# Nanobody substitutions at the surface of TfoX1

The nanobody covered a largely helical surface of the DNA transformation protein TfoX1 from Pseudomonadota, where nonpolar side chains lay among polar and charged ones. All structures and binding outcomes described here were computed rather than measured.

Target sequence: MAHEELARHSMELLQPLGAVRSRRMFGGHGLYIDDLFVALIAFDKLFLKADAQTRPVFEAAGCEPFVYDGAGKAVTVSYFTVPADAMESPALMQPWARLALEAALRSRAARKPPRTRPSTRKPRHP

Starting nanobody: QVQLVESGGGLVQAGGSLRLSCAASGFTSSISMMAWFRRAPGKEREFVAAILTVNGITFYTDSVKGRFTISRDHAKNTVSLQMNSLRPEDTAVYYCATLLSGPKRFYWGQGTRVTVSA

The two are predicted to dock like this:
């Protein structure tokens, strides 16, 4: 599947939850719903944001975490694939996408909003 | 074999209430999520509400927030959907679904019909 096609398809699956946009990042995509970062596309896969409250559900379904090589060590971040049928069905995607949106809302609520950022430094996303 | 049996559907006037119930049996592993989906005539199935069993977190599709409440009875492996302020667009067959630890897909009930008249 072409990288751009996966991004477009993923945005369509997420659209029922709000205003979806994408941003290119390091040969992949970051996906936002209502300006909340909820997903990333890397390695030709969609990964949805999870947190301590939701990770057990992704793990129970056999979803795979996002892992990259950081200085010779595998680094696991709290983003997970979805079951294959969710990629083919907007209805089945909804519970997973909703979990990601709720995790993003909790993350934003737990961090104080940054004060105005005066620099052009690259933003980091959790 | 996992079995899910929905009940509580019927005909109700707009503004009314219904309570759907789902009895789950035959599990070989623990349930991680219980959910309700619905299919309106001529439309695709859509997600309505879910509850996570590990921590009790509930979540809903936007069109039912504030009107529908999902709840779970731990002792009986039942999940309920209290539907208040019903609208004609809530007319659908409602399906109970569960996600077990380990399996890769939802298990589904046969559905219960809800009709909301104007």
């Amino acid at each position: 599947m072409a990288h751009e096609e996966l991004a477009r398809h993923s945005m369509e699956l997420l659209q029922p939850l709000g205003a979806v946009r994408s941003r290119r990042m390091f040969g992949g995509h970051g996906l936002y719903i209502d300006d909340l970062f909820v997903a990333l596309i890397a390695f030709d896969k969609l990964f949805l944001k999870a947190d301590a409250q939701t990770r057990p559900v992704f793990e129970a379904a056999g979803c795979e975490p996002f892992v990259y090589d950081g200085a010779g060590k595998a680094v696991t971040v709290s983003y997970f694939t979805v079951p294959a049928d969710a990629m083919e069905s907007p209805a089945l995607m909804q519970p997973w996408a909703r979990l990601a949106l709720e995790a993003a809302l909790r993350s934003r609520a737990a961090r104080k909003p940054p004060r105005t950022r005066p620099s052009t430094r690259k933003p980091r996303h959790p | 074999q996992v079995q899910l049996v929905e009940s509580g559907g019927g005909l109700v006037q707009a503004g009314g209430s219904l309570r759907l119930s789902c009895a789950a049996s035959g599990f070989t592993s623990s349930i991680s999520m219980m959910a309700w989906f619905r299919r309106a005539p001529g439309k695709e199935r859509e997600f309505v509400a879910a509850i996570l069993t590990v921590n009790g977190i509930t979540f809903y599709t936007d069109s039912v927030k504030g009107r529908f409440t999902i709840s779970r009875d731990h002792a009986k492996n039942t999940v309920s959907l209290q539907m208040n302020s019903l609208r004609p667009e809530d007319t659908a067959v409602y399906y109970c679904a569960t996600l077990l630890s380990g399996p890769k897909r939802f298990y589904w009930g046969q559905g219960t019909r809800v009709t909301v008249s104007a």

Numbering is sequential along each chain and follows no antibody scheme. Each mutant was compared with the baseline, the best design up to that point, and substitutions were carried forward only where stated.

## CDR contacts along the target helices

Introducing leucine 52 to arginine and phenylalanine 59 to serine into CDR2 sharply lowered predicted affinity. Binder Leu52 had rested against target Val57, and Phe59 against target Pro95, Arg98 and Leu99. The mutant could not be placed reliably. Loss of nonpolar packing was a plausible cause, although neither substitution was tested alone.

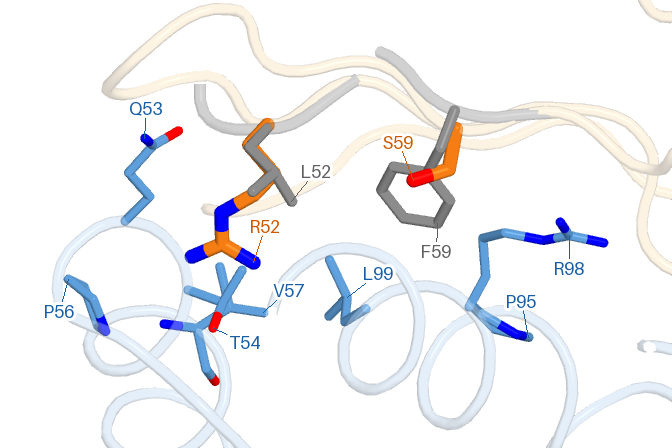
Leucine 52 to arginine and phenylalanine 59 to serine on the earlier pose near target Val57, Pro95 and Arg98, with old side chains gray, new ones orange and target residues blue. Dashes in these pictures mark polar contacts in a single prediction; only those that persist from model to model count as bonds in the text.

With phenylalanine 106 to tyrosine in CDR3, the binder appeared to match the baseline in predicted affinity. The ring still met target Leu92, and the residue gained hydrogen bonds to target Trp96 and the Leu92 backbone. It also lay against target Asp85, bonding to it through its own backbone. Other contacts shifted, including the loss of binder Phe59 against target Pro95. The baseline was unchanged.

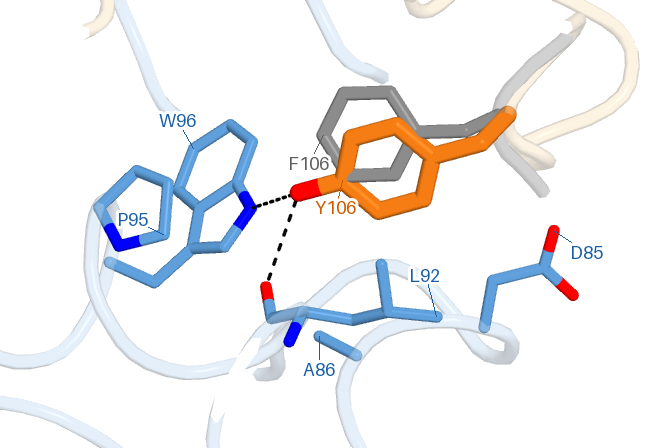
Phenylalanine 106 to tyrosine near target Asp85, Leu92 and Trp96, with the old binder overlaid on the new pose.

Phenylalanine 59 to methionine with leucine 99 to aspartate was, in summary, a large predicted setback. No dependable pose emerged. The pair removed the ring covering target Pro95 and put a charge where binder Leu99 had met target Trp96. Either change could have disrupted this nonpolar patch.

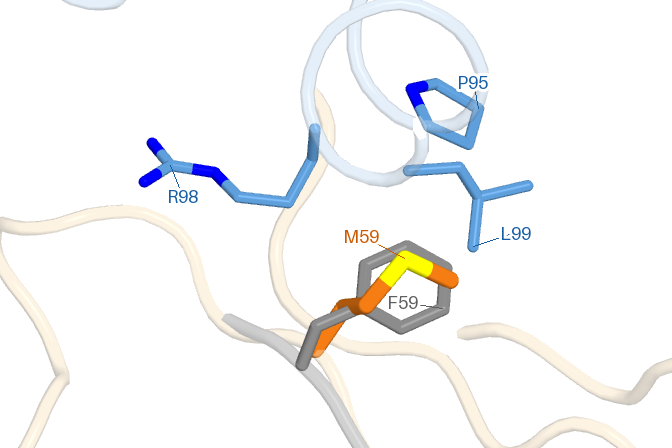
Phenylalanine 59 to methionine on the earlier pose, beside target Pro95, Arg98 and Leu99.

What serine 32 to isoleucine and phenylalanine 106 to tyrosine did together was boost predicted binding. In CDR1, Ser32 had only grazed target Ala60, whereas the larger, nonpolar isoleucine packed against it. Binder Tyr106 formed the same hydrogen bonds as before. Because tyrosine alone had been neutral, the gain probably depended on isoleucine, alone or in combination. Both substitutions entered the baseline.

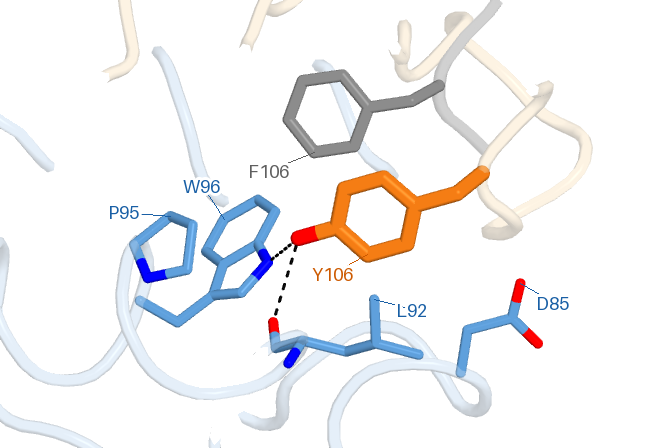
Phenylalanine 106 to tyrosine among target Asp85, Leu92, Pro95 and Trp96.

The tyrosine 106 to methionine mutant was predicted to lose much of its affinity, and its placement was uncertain. Flexible methionine offered neither the ring nor the hydroxyl of tyrosine, suggesting that hydrophobicity alone was insufficient beside target Leu92 and Trp96.

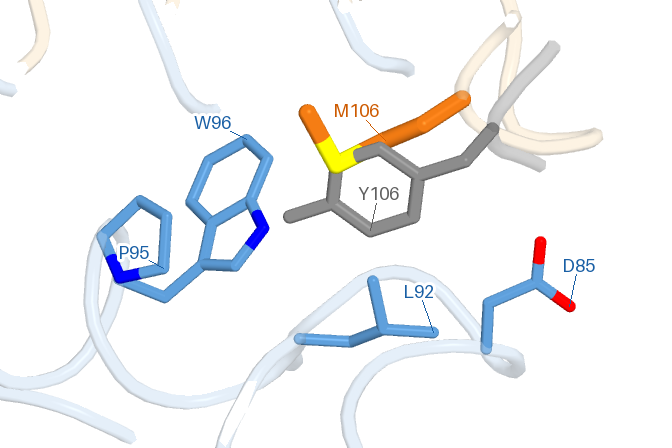
Tyrosine 106 to methionine near target Asp85, Leu92 and Trp96.

## CDR3 and CDR2 at the interface rim

Introducing glycine 102 to asparagine and arginine 105 to leucine lowered modelled affinity. Binder position 102 lost its faint contact with target Ala60, while position 105 stayed marginally in touch with target Asp85. Binder Lys104 gained contact with target Ala61, and binder Leu99 left target Pro83. Losing either glycine's flexibility or a positive charge near the aspartate might have been responsible.

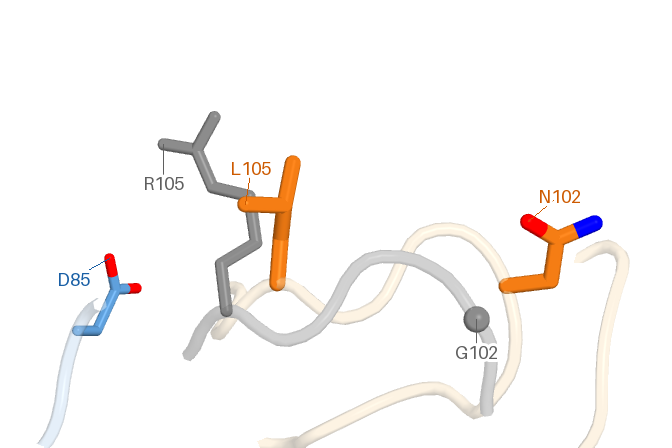
Arginine 105 to leucine and glycine 102 to asparagine, with target Asp85.

With isoleucine 57 to valine in place, the binder was predicted to perform about as well as the baseline, which was retained. Shortening this CDR2 side chain removed only a glancing contact with target Gln53, apparently of little value.

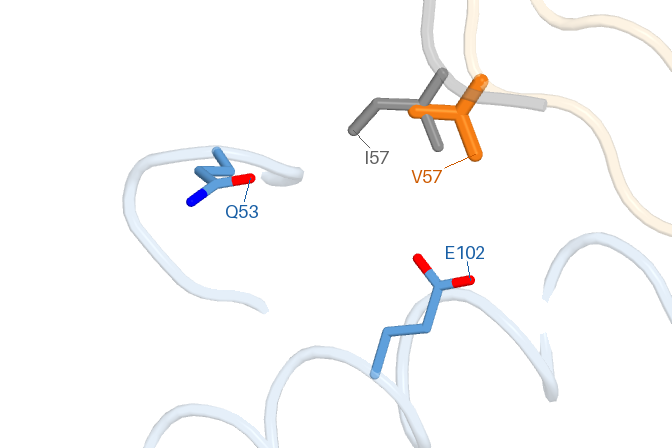
Isoleucine 57 to valine near target Gln53 and Glu102.

Serine 101 to aspartate amounted to a setback in computed binding. Both side chains merely brushed target Ala60, so the contacts did not explain the loss. A negative charge may have been unfavorable near target Glu59.

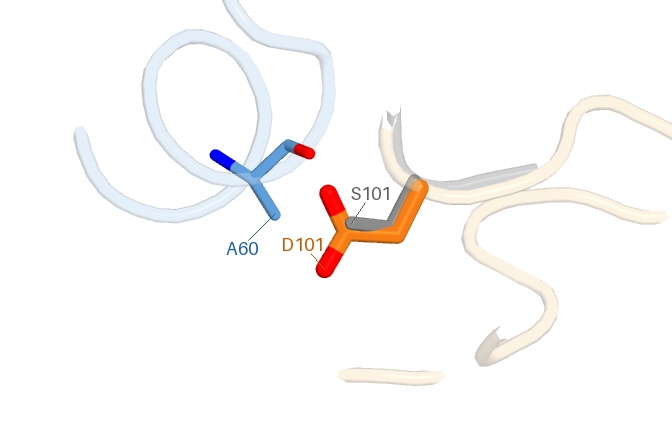
Serine 101 to aspartate beside target Ala60.

The effect of serine 101 to arginine was to strengthen predicted binding, and it was carried forward. Arginine turned the light touch on target Ala60 into packing, although binder Lys104 lost contact with target Pro83. Its long reach and positive charge plausibly suited this helix end.

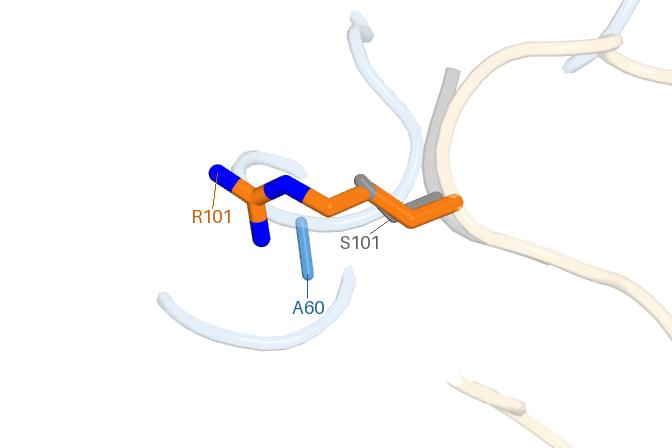
Serine 101 to arginine beside target Ala60.

The arginine 101 to tryptophan mutant lost a great deal of predicted affinity. Tryptophan still lay against target Ala60, and binder Lys104 regained target Pro83, so lost packing was not an evident cause. Arginine's charge or flexibility probably mattered more than its bulk.

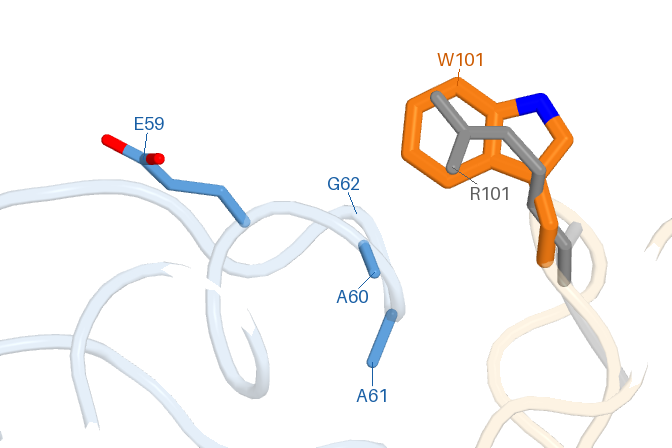
Arginine 101 to tryptophan near target Glu59, Ala60, Ala61 and Gly62.

Introducing lysine 104 to asparagine and tyrosine 106 to leucine greatly lowered expected affinity. Binder position 104 moved from target Gly62 to Pro83. Binder Leu106 kept its backbone hydrogen bond to target Asp85 but lost tyrosine's packing and its bonds to target Leu92 and Trp96. Those losses offered a likely explanation, though a contribution from asparagine could not be excluded.

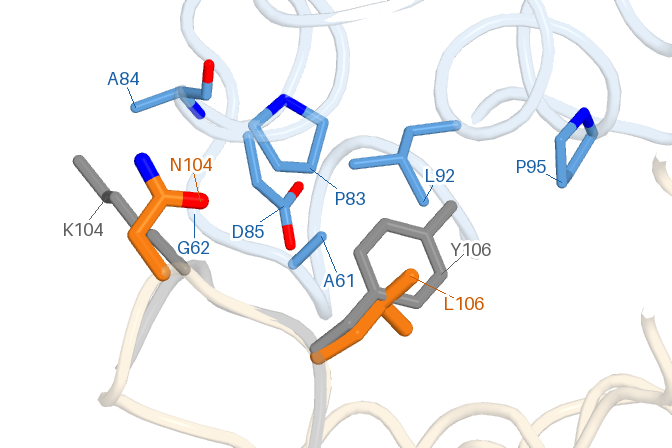
Lysine 104 to asparagine and tyrosine 106 to leucine near target Gly62, Pro83, Asp85 and Leu92.

With lysine 104 to glutamine in place, the binder was predicted to outbind the baseline by a wide margin. Lysine had simply rested on target Gly62, whereas glutamine hydrogen-bonded to the backbone of target Ala61 and Gly62 and lay against Pro83. An amide can both donate and accept hydrogen bonds, which probably suited this exposed backbone. Binder Arg101 also gained a bond to the backbone of target Glu59, and binder Arg105 settled against target Asp85, while the salt bridge from binder Asp62 to target Arg98 was lost. This mutant became the baseline.

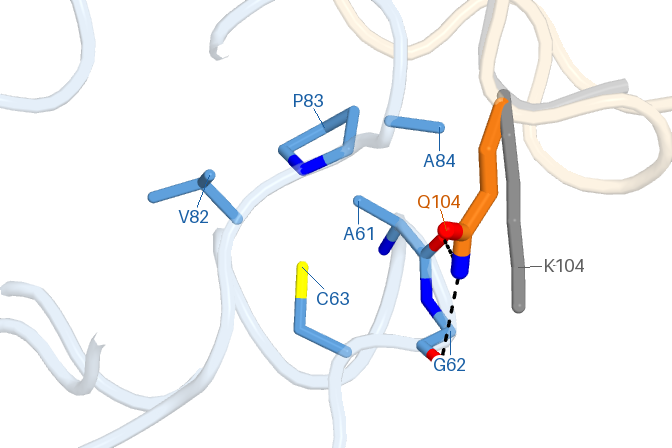
Lysine 104 to glutamine among target Ala61, Gly62 and Pro83.

Isoleucine 57 to valine, repeated on this baseline, was a neutral change in predicted binding and was not adopted. Isoleucine now skimmed target Leu99, and valine made no persistent contact, again suggesting a peripheral role.

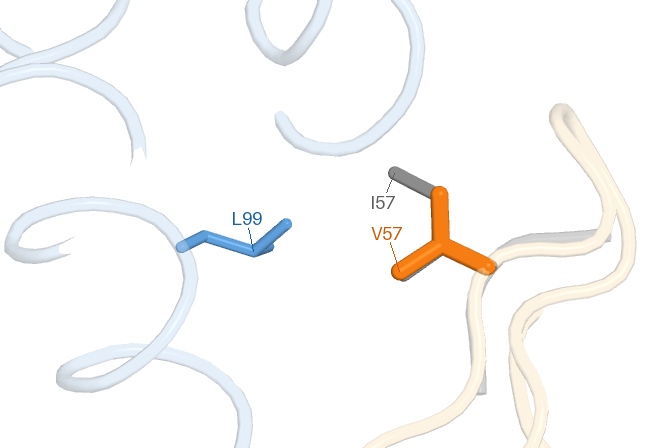
Isoleucine 57 to valine beside target Leu99.

## Packing positions across the CDRs

What valine 54 to phenylalanine did was reduce modelled binding. The ring kept valine's contact with target Pro56 and added Val57. However, binder Leu52 parted from target Leu99, and binder Asn55 and Arg101 lost their bonds to the backbone of target Gln53 and Glu59, respectively. The extra bulk may have displaced the surrounding loops.

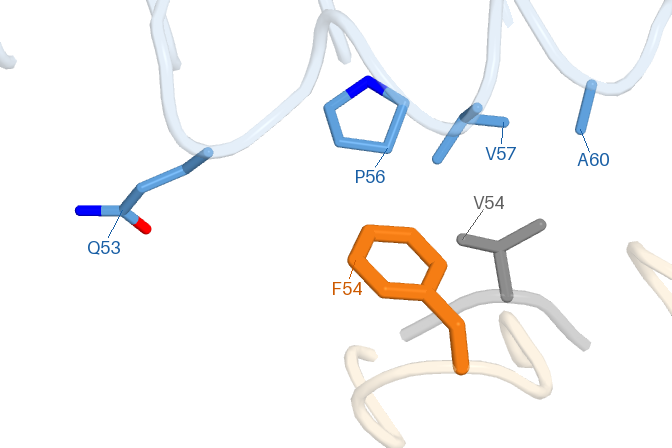
Valine 54 to phenylalanine near target Gln53, Pro56 and Val57.

The mutant combining valine 54 to leucine with tyrosine 106 to methionine was expected to bind far more weakly. It gave no reliable pose in which to assess the former contacts with target Pro56, Asp85, Leu92 and Trp96. Methionine alone had behaved similarly, so little could be inferred about leucine.

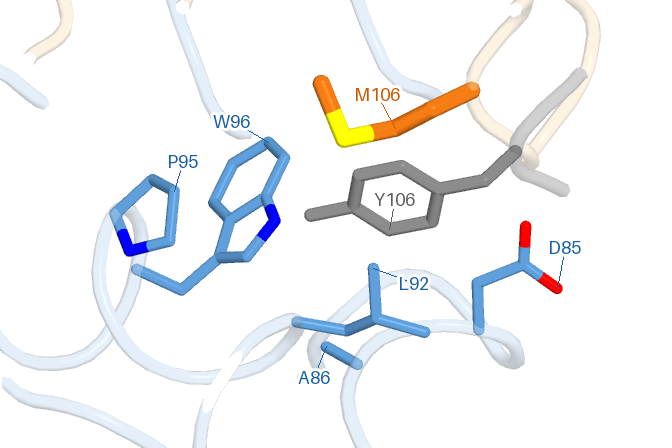
Tyrosine 106 to methionine among target Asp85, Ala86, Leu92 and Trp96.

Introducing phenylalanine 59 to arginine and tyrosine 106 to methionine severely lowered predicted affinity and left the pose unresolved. Binder Phe59 had spanned target Pro95, Arg98, Leu99 and Glu102. Arginine might have been repelled by target Arg98, but methionine could have accounted for the loss by itself.

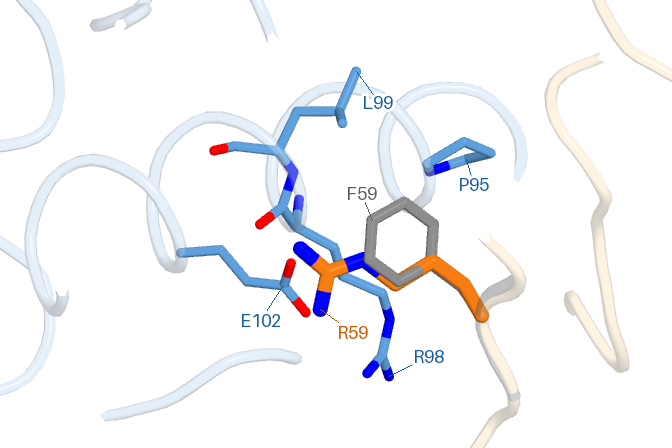
Phenylalanine 59 to arginine on the earlier pose, near target Pro95, Arg98, Leu99 and Glu102.

With the reversion of isoleucine 32 to serine in place, the binder fell far short of the baseline in computed affinity. Isoleucine had covered target Ala60 and Ala61, whereas serine reached only Ala61. This isolated change supported the value of a larger nonpolar side chain over the alanine methyl groups.

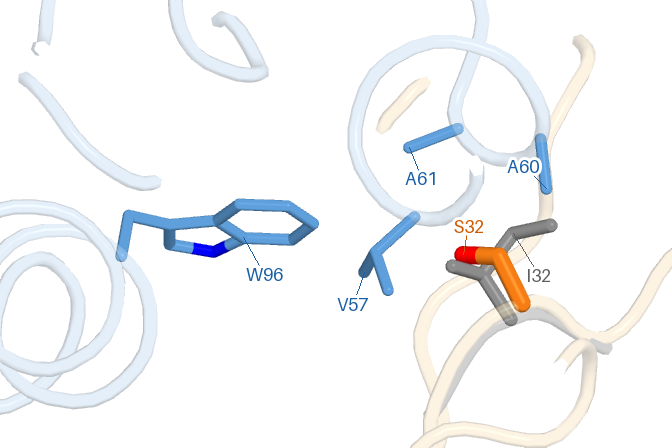
Isoleucine 32 to serine near target Val57, Ala60, Ala61 and Trp96.

Isoleucine 32 to serine with arginine 101 to phenylalanine was, overall, a major predicted setback. Serine scarcely reached target Ala60 and Ala61. Phenylalanine stayed against Ala60, but arginine's hydrogen bonds to the backbone of target Glu59 and Ala60 were gone. Binder Gln104 also lost its bond to target Ala61, and binder Arg105 its packing against target Asp85. Since serine alone had been very costly, phenylalanine's share remained uncertain.

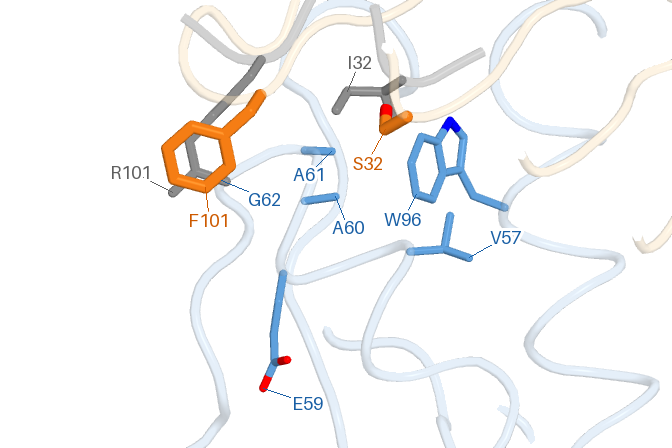
Arginine 101 to phenylalanine and isoleucine 32 to serine near target Glu59, Ala60 and Ala61.

## The interface as a whole

The best design carried serine 32 to isoleucine, serine 101 to arginine, lysine 104 to glutamine and phenylalanine 106 to tyrosine. It was predicted to bind far better than the starting nanobody, with a confidently modelled interface.

Final nanobody: QVQLVESGGGLVQAGGSLRLSCAASGFTSSIIMMAWFRRAPGKEREFVAAILTVNGITFYTDSVKGRFTISRDHAKNTVSLQMNSLRPEDTAVYYCATLLRGPQRYYWGQGTRVTVSA

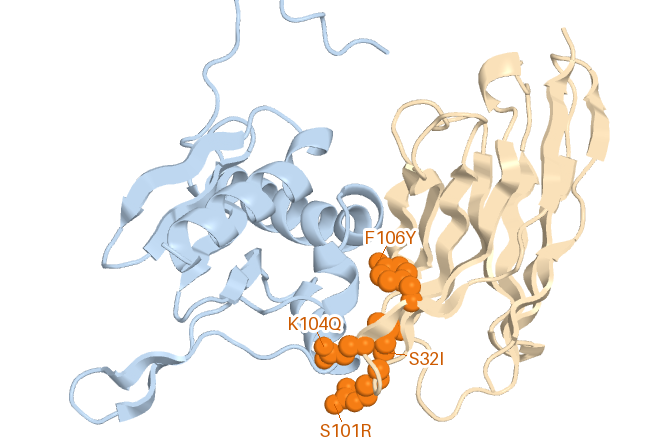
The final complex, with the target pale blue, the binder pale orange and side chains that differ from the start as orange spheres.

The predictions favored nonpolar coverage of the target helices. Binder Ile32 covered target Ala60 and Ala61, binder Leu52 and Phe59 met target Val57, Pro95 and Leu99, and binder Leu99 met target Pro83 and Trp96. The binder's framework residues Phe37, Phe47 and Trp108, which were never varied, added packing between target Ala91 and Pro95.

In CDR3, the predictions favored side chains that combined packing with hydrogen bonds to the target backbone: arginine at 101, glutamine at 104 and tyrosine at 106, although phenylalanine had served about equally at 106 in the starting design. Binder position 57 tolerated shortening. The models disfavored serine at 32, phenylalanine at 54, aspartate or tryptophan at 101, and loss of the aromatic ring at 106. On the weaker evidence of paired substitutions, they also argued against polar or charged residues at binder positions 52, 59 and 99, and against replacing Gly102 and Arg105 together.